Researcher: The target is a CopC domain-containing protein from Alphaproteobacteria: MKVKLGAGLVTAAFLCMSAGAAFAHSFLVDASPSAKDHVAASPKLVKLRFGGGVEAAYSTIAILGADGKTIVEGAKGAPDKPRELTLDAPDLAAGKYTVKYRVLSSDGHIVEGKYEFTVDAH

The starting antibody Fv, with heavy (H:) and light (L:) chains each numbered sequentially, is: VH: QVQLVQSGAEVKKPGSSVKVSCKASGYTFTNDIINWVRQAPGQGLEYLGIILPKKDFTNYNEKFKGRVTITADKSTSTAYMELSSLRSEDTAVYYCARSPFKGGIHTFIFDVWGQGTMVTVSS VL: DVVMTQSPLSLPVTLGQPASISCRSSQSFLDSDGNTRLYWFQQRPGQSPRRLIYQASNRDSGVPDRFSGSGSGTDFTLKISRVEAEDVGVYYCMQALQSPPTFGQGTKLEIK

Folding the sequences together gives this model.
Amino acid sequence: MKVKLGAGLVTAAFLCMSAGAAFAHSFLVDASPSAKDHVAASPKLVKLRFGGGVEAAYSTIAILGADGKTIVEGAKGAPDKPRELTLDAPDLAAGKYTVKYRVLSSDGHIVEGKYEFTVDAH
Amino acid sequence: QVQLVQSGAEVKKPGSSVKVSCKASGYTFTNDIINWVRQAPGQGLEYLGIILPKKDFTNYNEKFKGRVTITADKSTSTAYMELSSLRSEDTAVYYCARSPFKGGIHTFIFDVWGQGTMVTVSS
Amino acid sequence: DVVMTQSPLSLPVTLGQPASISCRSSQSFLDSDGNTRLYWFQQRPGQSPRRLIYQASNRDSGVPDRFSGSGSGTDFTLKISRVEAEDVGVYYCMQALQSPPTFGQGTKLEIK
């Protein structure tokens, strides 16, 4: 079994928004798993980092299966990481998954988006 | 002075819906979050969800997702909470409460409450 | 969901004596930005809740200085230095650390 590690790369949404957006601190900067990642094993959690501070109590991250149905949904803050949200993941079978987020920033901006990742077979 | 005034008590049958209103005054309605919270008789408080009217942004407690809808009418400075498929366990006082956005929401959560609306669900 | 556990659930107190209410969280309040998203509310008989304390230790405007909040991590305390008759009611702690916000089960303060 080969282990593939996802890179915390900038998402396509970050690239589009950074091209001239006055809201640079309000967009998704980094993700683990990130867009188009192939991971060898089910991730323990999804971690999203944003350009500005976020309010976990009013925000949602969801993992959707290939059928578009929600597998898990929630959001919590990371200690001393005001720009990060996490979602604990269940054991995910091999397949494609979508991370969907609707996030309220601490300064009142709405940050929304989605991306896919794959849990590899083996 | 900031005020939230709610609609009157309602008696409903199981399987029906209720829509509670919350009229705001004394501040700029669209700029701040309205939360909805309920309290069953003799019980504690339970969060239902929010709306930020300026953005039409809602977030719901997953326990109620699919049954609760929170809306706002900016022209009347009024928020609404609708709960469908009512059951006897939904009997409660329903409150709206403001979370101002000025200075960061974490500082001002639930700073002003409405007077409450009793909803009784009986067969 | 984060579970907030209060103790005691019933608190009979003699007028003029101190009272102390404990609130314990199932998760640590090492919050993302150093702001402790822990709040205290008072609900007098027949009334809506009123916020007393925000961010664990800050009194709201108009709250008497006999009320104080303290704590960190998972353990928080609301203290009343000298209980007055108007303090009768139910006291709730609440977390806004993560979705959904959740309340403790309440502590009923009574004059004995």

Modeller: All structures and binding outcomes here are computed predictions, not measurements.

Researcher: H:Lys55 rests against target Ile110, and L:Gln27 grazes target Lys76. How's binding affected by H:Lys55Ile/L:Gln27Thr?

Modeller: Negatively, in the prediction, so the starting design remains the parent sequence. The variant has no reliable pose, leaving the cause unclear.

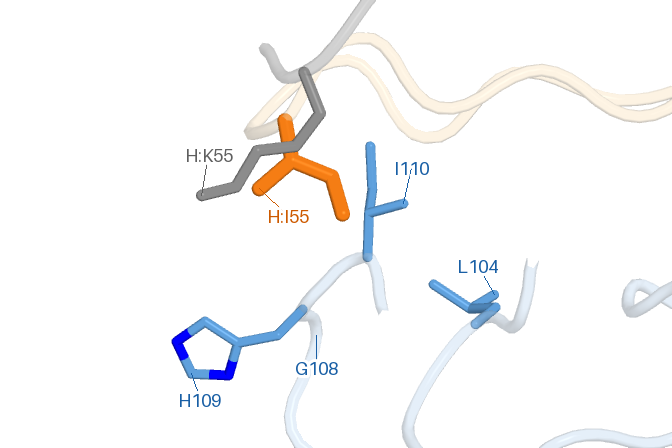
H:Lys55Ile is shown with the old side chain gray, the new one orange, and target residues including Gly108 and Ile110 blue. Each close-up shows one of several predicted models, with close polar atoms joined by dashes; some don't hold up in repeat predictions, and the text doesn't count them.

Researcher: H:Ile109 just reaches target Tyr58, while L:Asp60 has no consistent contact. Does H:Ile109Tyr/L:Asp60Ala make a weaker binder?

Modeller: No, a stronger one is predicted, and both changes are kept. H:Tyr109 hydrogen-bonds to target Glu55 and lies against Glu55, Ala57 and Tyr58, while H:Ser99 gains packing with that tyrosine. L:Ala60 makes no steady contact, so the new ring and hydroxyl are the likelier cause, though neither change is isolated.

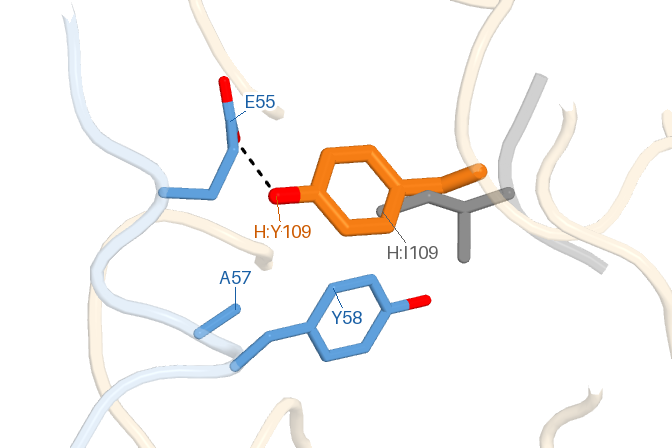
H:Ile109Tyr is shown beside target Glu55, Ala57 and Tyr58.

Researcher: H:Asn59 hydrogen-bonds to target Thr60 and the Tyr58 backbone. H:Phe101 covers target Leu104 and Ser106 through Gly108. What's the likely effect of H:Asn59Val/H:Phe101Asp?

Modeller: Likely a loss in binding, so neither is kept. Valine still touches target Tyr58 but loses both hydrogen bonds, and aspartate only skims target Asp107 and Gly108. Lost bonds, lost packing or repulsion between the aspartates could contribute.

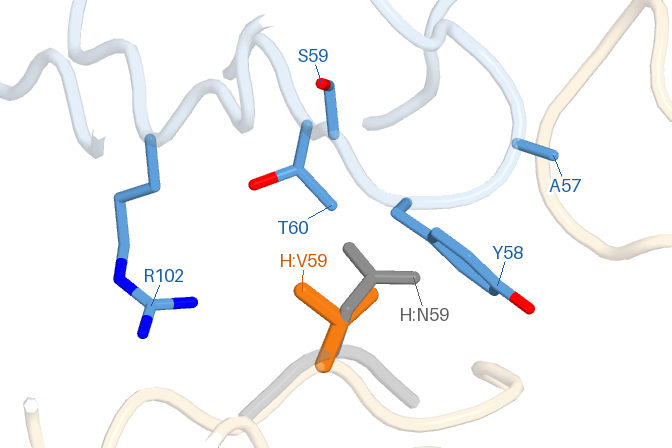
H:Asn59Val is shown near target Tyr58, Thr60 and Arg102.

Researcher: H:Ile105 contacts target Glu55 and Ser106. L:Ser99 touches target Ala57 and shares a backbone hydrogen bond with Ala75. If I order H:Ile105Met/L:Ser99Ile, should I expect better or worse binding?

Modeller: Far worse; predicted binding drops, and the parent sequence stays. No dependable pose emerges. Branched isoleucine might crowd the close backbone pairing, but the methionine could also matter.

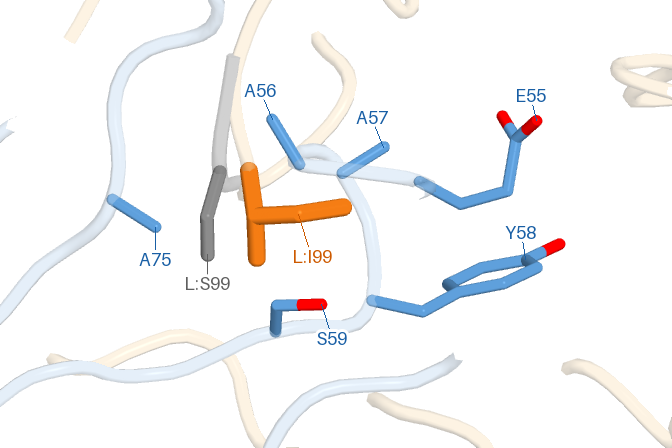
L:Ser99Ile is overlaid on the earlier pose near target Ala57 and Ala75.

Researcher: Returning to the ring over target Leu104 and Ser106 through Gly108, how's binding affected by H:Phe101Tyr?

Modeller: It isn't, really, in the prediction, so phenylalanine stays. Tyrosine touches target Asp107 and hydrogen-bonds to its backbone, perhaps offsetting its narrower packing.

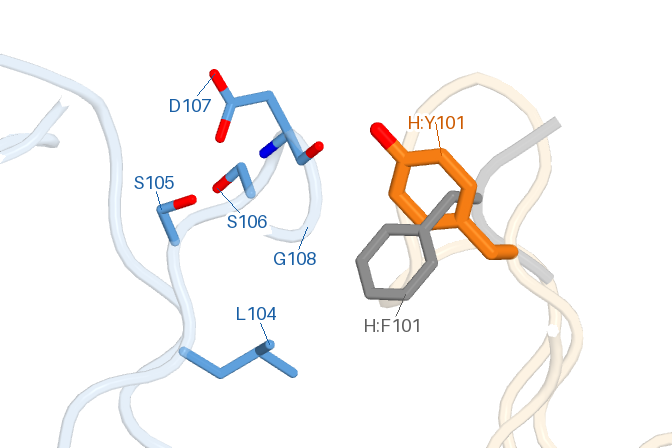
H:Phe101Tyr is shown beside target Leu104 through Gly108.

Researcher: H:Phe57 lies against target Arg102, Leu104 and Ile110. Does changing it along with that same ring, as H:Phe57Tyr/H:Phe101Ser, weaken binding?

Modeller: No, predicted binding is essentially unchanged, and neither is adopted. H:Tyr57 retains the packing and adds hydrogen bonding to the target backbone, while H:Ser101 makes only glancing contact. The effects may cancel, or both may be small.

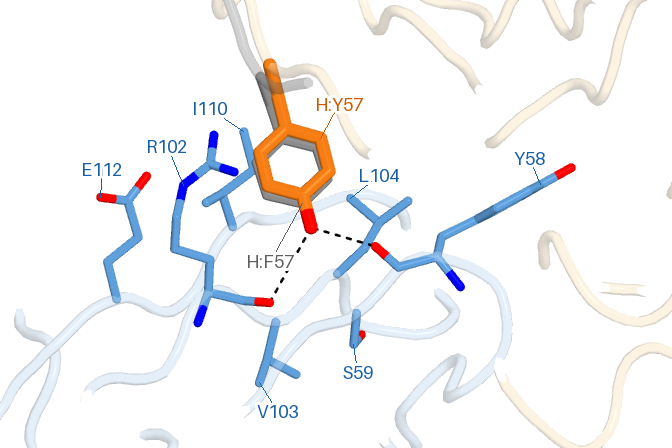
H:Phe57Tyr is shown with target Tyr58, Arg102, Leu104 and Ile110.

Researcher: H:Asn35 hydrogen-bonds to target Tyr58, and H:Ile105 meets target Glu55 and Ser106. What's the likely effect of H:Asn35Trp/H:Ile105Tyr?

Modeller: Likely a large loss, so both are dropped. H:Tyr105 contacts target Ser106 and Asp107. H:Trp35 bonds to and presses against target Tyr58, but H:Ser99 loses its hold there. Tryptophan's bulk may disturb that pocket, although either change could be responsible.

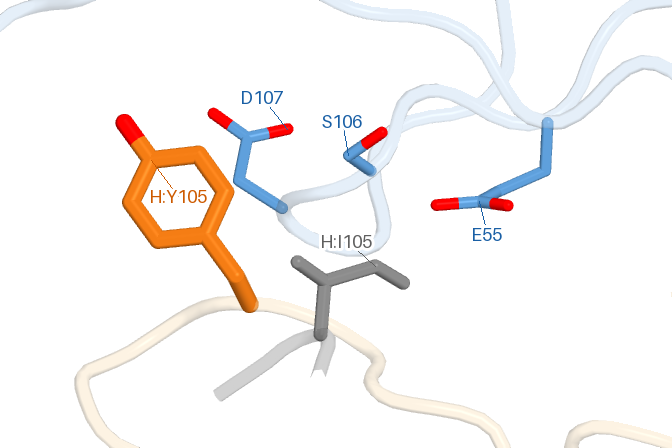
H:Ile105Tyr is shown near target Glu55, Ser106 and Asp107.

Researcher: H:Leu52 only brushes target Leu104, Gly108 and Ile110. I'm considering ordering H:Leu52Phe. Does it bind better or worse than the parent sequence?

Modeller: Better; modelled binding improves, and the change carries forward. Phenylalanine settles onto target Leu104 and Gly108. Its broad nonpolar ring probably covers strand surface that leucine scarcely reaches.

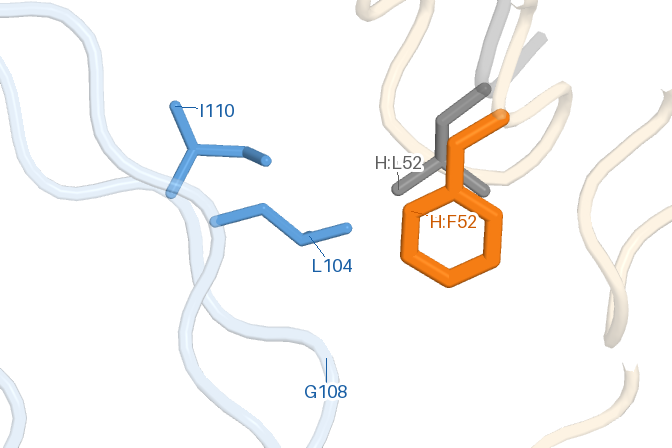
H:Leu52Phe is shown with target Leu104, Gly108 and Ile110.

Researcher: H:Ser99 touches and hydrogen-bonds to target Tyr58. How's binding affected by H:Ser99Asp?

Modeller: Hardly at all, as computed, so serine stays. Aspartate loses the packing but preserves the hydrogen bond, which may be what matters here. Nearby, H:Ile105 and H:His106 gain contacts while H:Phe101 loses some.

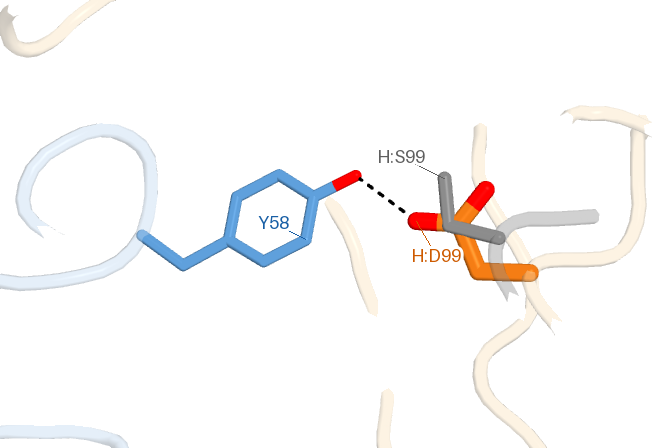
H:Ser99Asp is shown beside target Tyr58.

Researcher: H:Ile33 sits against target Tyr58. L:Ser32 touches target Asp80 and bonds to the Pro79 backbone. Does H:Ile33Asn/L:Ser32Thr make a weaker binder?

Modeller: Yes, a much weaker one is predicted, and it is set aside. Without a trustworthy pose, I can only suggest that asparagine removes a nonpolar wall beside target Tyr58, or that threonine's methyl crowds the target loop.

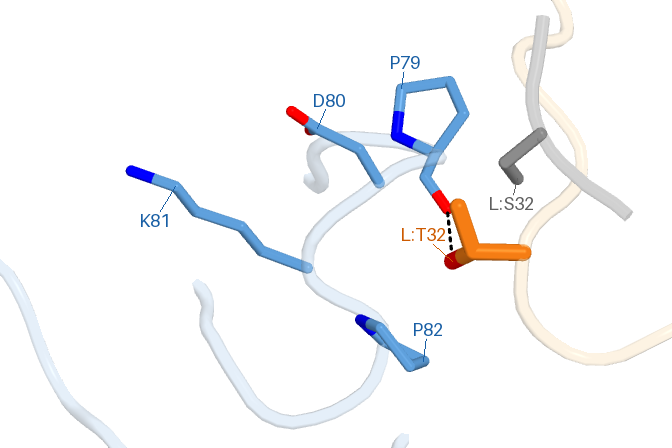
L:Ser32Thr is shown beside target Pro79 through Pro82.

Researcher: L:Gln98 contacts target Lys76, and L:Pro101 contacts target Ala57. What's the likely effect of L:Gln98Glu/L:Pro101Tyr?

Modeller: Likely a steep loss, leaving the parent sequence in place. The pose is too uncertain to read. Glutamate should suit a neighbouring lysine, so I suspect replacing compact, rigid proline, but the pair doesn't establish that.

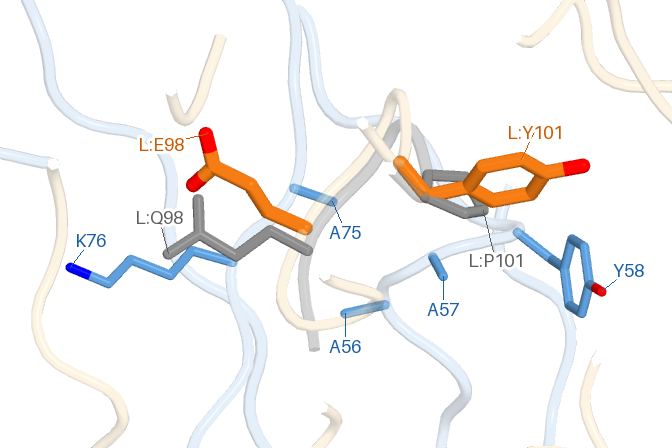
L:Gln98Glu/L:Pro101Tyr is shown near target Ala57 and Lys76.

Researcher: H:Ser99 bonds to target Tyr58, and L:Ser32 to the backbone of target Pro79. Before I order H:Ser99Gly/L:Ser32Phe, does it bind better or worse?

Modeller: Much worse by prediction, so both serines stay. Glycine has no lasting contact, and phenylalanine trades its predecessor's contacts for packing against target Pro82. H:Phe101 and L:Leu97 also lose some packing. Removing either hydrogen-bonding hydroxyl could be costly.

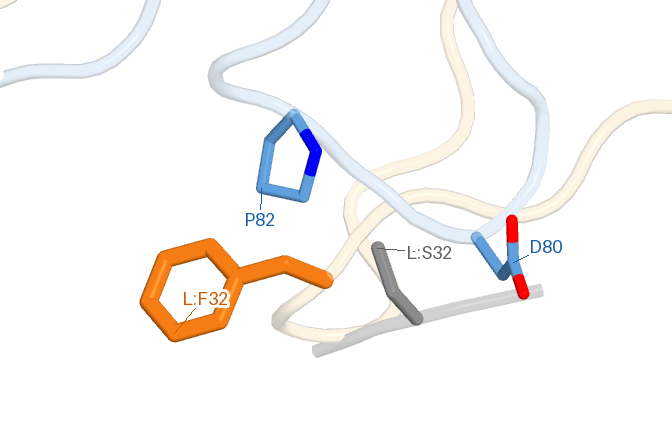
L:Ser32Phe is shown near target Asp80 and Pro82, with the old binder overlaid on the new pose.

Researcher: H:Phe52 covers target Leu104 and Gly108. How's binding affected by H:Phe52His?

Modeller: Negatively, as modelled, so phenylalanine remains. Histidine scarcely reaches either residue, and contacts with target Glu73 and Gly77 are lost elsewhere. Like the leucine comparison, this suggests the patch prefers a large nonpolar ring.

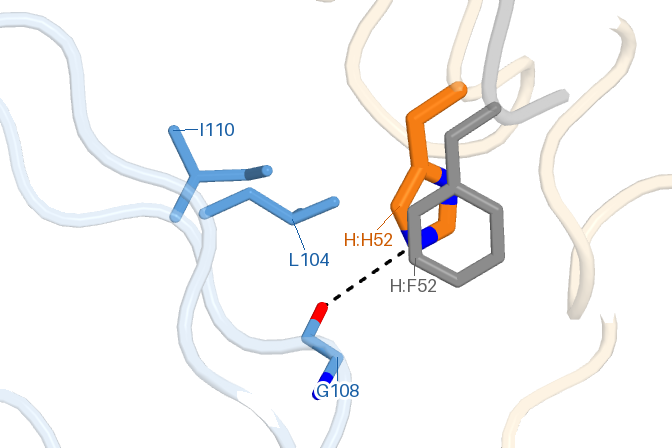
H:Phe52His is shown with target Leu104, Gly108 and Ile110.

Researcher: H:Gly104 skims target Ser106 and Asp107, and H:His106 grazes target Glu55. Does H:Gly104Lys/H:His106Leu weaken binding?

Modeller: No, predicted binding is stronger, and both join the parent sequence. H:Leu106 nestles against target Glu55 and Tyr58 and forms a backbone hydrogen bond with target Ser106. H:Lys55 gains a bond to the backbone of target Gly108, while H:Phe101 sheds some packing. Leucine's fit may help, as might H:Lys104's charge near target Asp107 despite its faint contact.

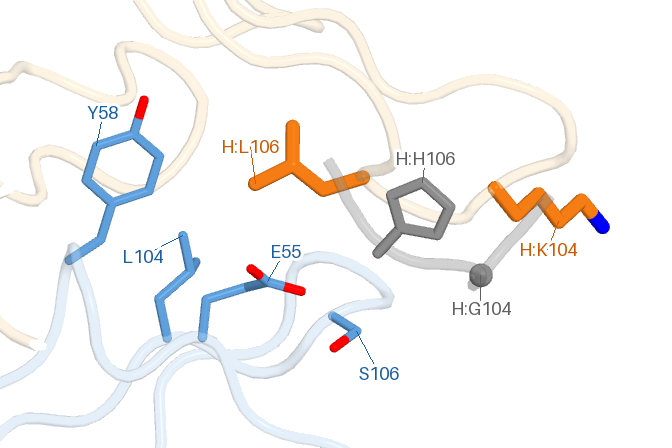
H:Gly104Lys/H:His106Leu is shown near target Glu55, Tyr58 and Ser106, with the old binder overlaid on the new pose.

Researcher: L:Gln98 leans on target Lys76. What's the likely effect of L:Gln98Ile?

Modeller: Likely no real change, so glutamine stays. Isoleucine touches the same lysine, with contacts gained and lost elsewhere, suggesting the amide is dispensable.

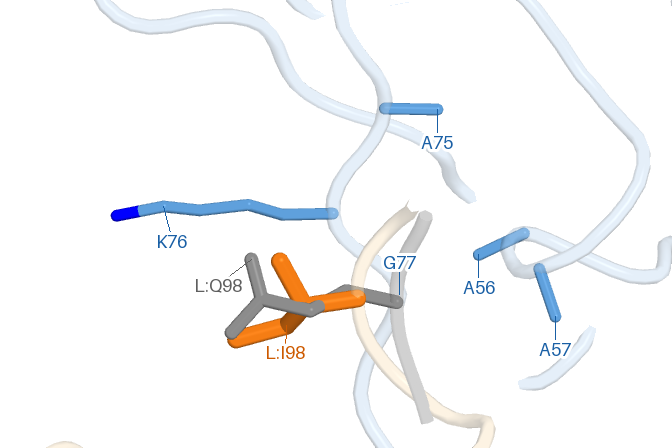
L:Gln98Ile is shown beside target Ala75, Lys76 and Gly77.

Researcher: H:Thr58's backbone bonds to target Arg102, and H:Phe101 now rests on target Asp107 and Gly108. Would ordering H:Thr58Trp/H:Phe101Val get me a better or worse binder?

Modeller: Worse; computed binding falls sharply, and neither is kept. Tryptophan retains the backbone bond, while valine hardly reaches the target. H:Asn59 gains a bond to target Arg102 but loses its Thr60 bond and Tyr58 packing. That rearrangement may contribute, though the changes aren't separated.

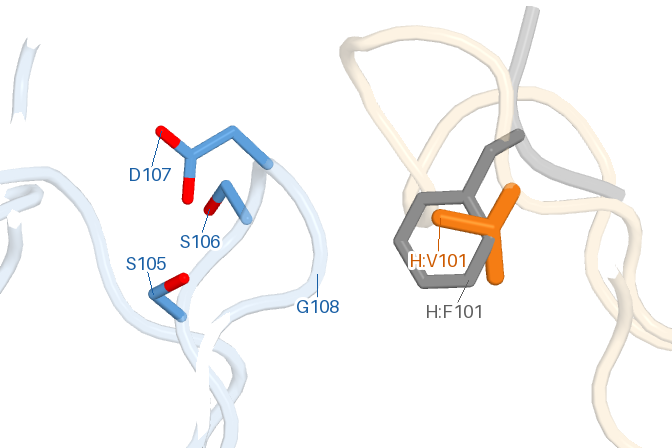
H:Phe101Val is shown beside target Ser105 through Gly108.

Researcher: Which design comes out best overall?

Modeller: The one carrying H:Leu52Phe/H:Gly104Lys/H:His106Leu/H:Ile109Tyr/L:Asp60Ala, which has a confidently modelled interface and is predicted to bind far better than the start: VH: QVQLVQSGAEVKKPGSSVKVSCKASGYTFTNDIINWVRQAPGQGLEYLGIIFPKKDFTNYNEKFKGRVTITADKSTSTAYMELSSLRSEDTAVYYCARSPFKGKILTFYFDVWGQGTMVTVSS VL: DVVMTQSPLSLPVTLGQPASISCRSSQSFLDSDGNTRLYWFQQRPGQSPRRLIYQASNRASGVPDRFSGSGSGTDFTLKISRVEAEDVGVYYCMQALQSPPTFGQGTKLEIK

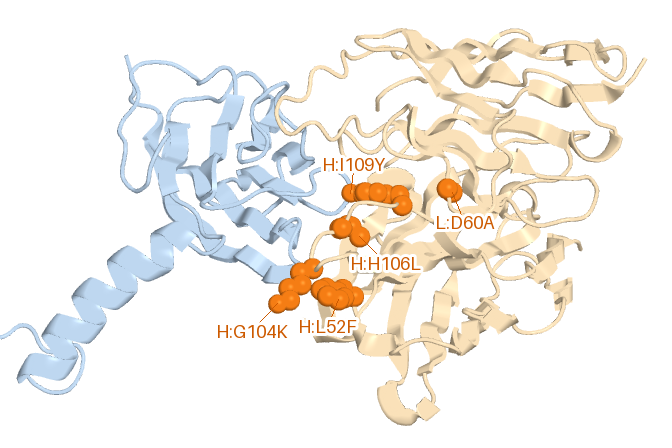
The final complex shows the target in pale blue, the binder in pale orange and the changed side chains as orange spheres.

Researcher: What does this target want from a binder?

Modeller: The predictions favor enclosing target Tyr58 with nonpolar and aromatic side chains, namely H:Ile33, H:Tyr47, H:Ile50, H:Leu106 and H:Tyr109, plus compact hydrogen-bonding partners at H:35, H:59 and H:99. Target Glu55 takes a hydrogen bond from H:Tyr109 and a salt bridge from L:Arg37. The strand surface around target Leu104 favors phenylalanine at H:52, flanked by a ring at H:57. Small L:Ser32, L:Ser99 and L:Pro101 fit against the target's loops, while H:101 and L:98 allow some variation.

Avoid a smaller or more polar side chain at H:52. More tentatively, since the evidence comes from paired changes, the predictions disfavor extra bulk at H:35, H:58 or those small light-chain positions, polarity at H:33, and losing the hydrogen bonds at H:59 or H:99.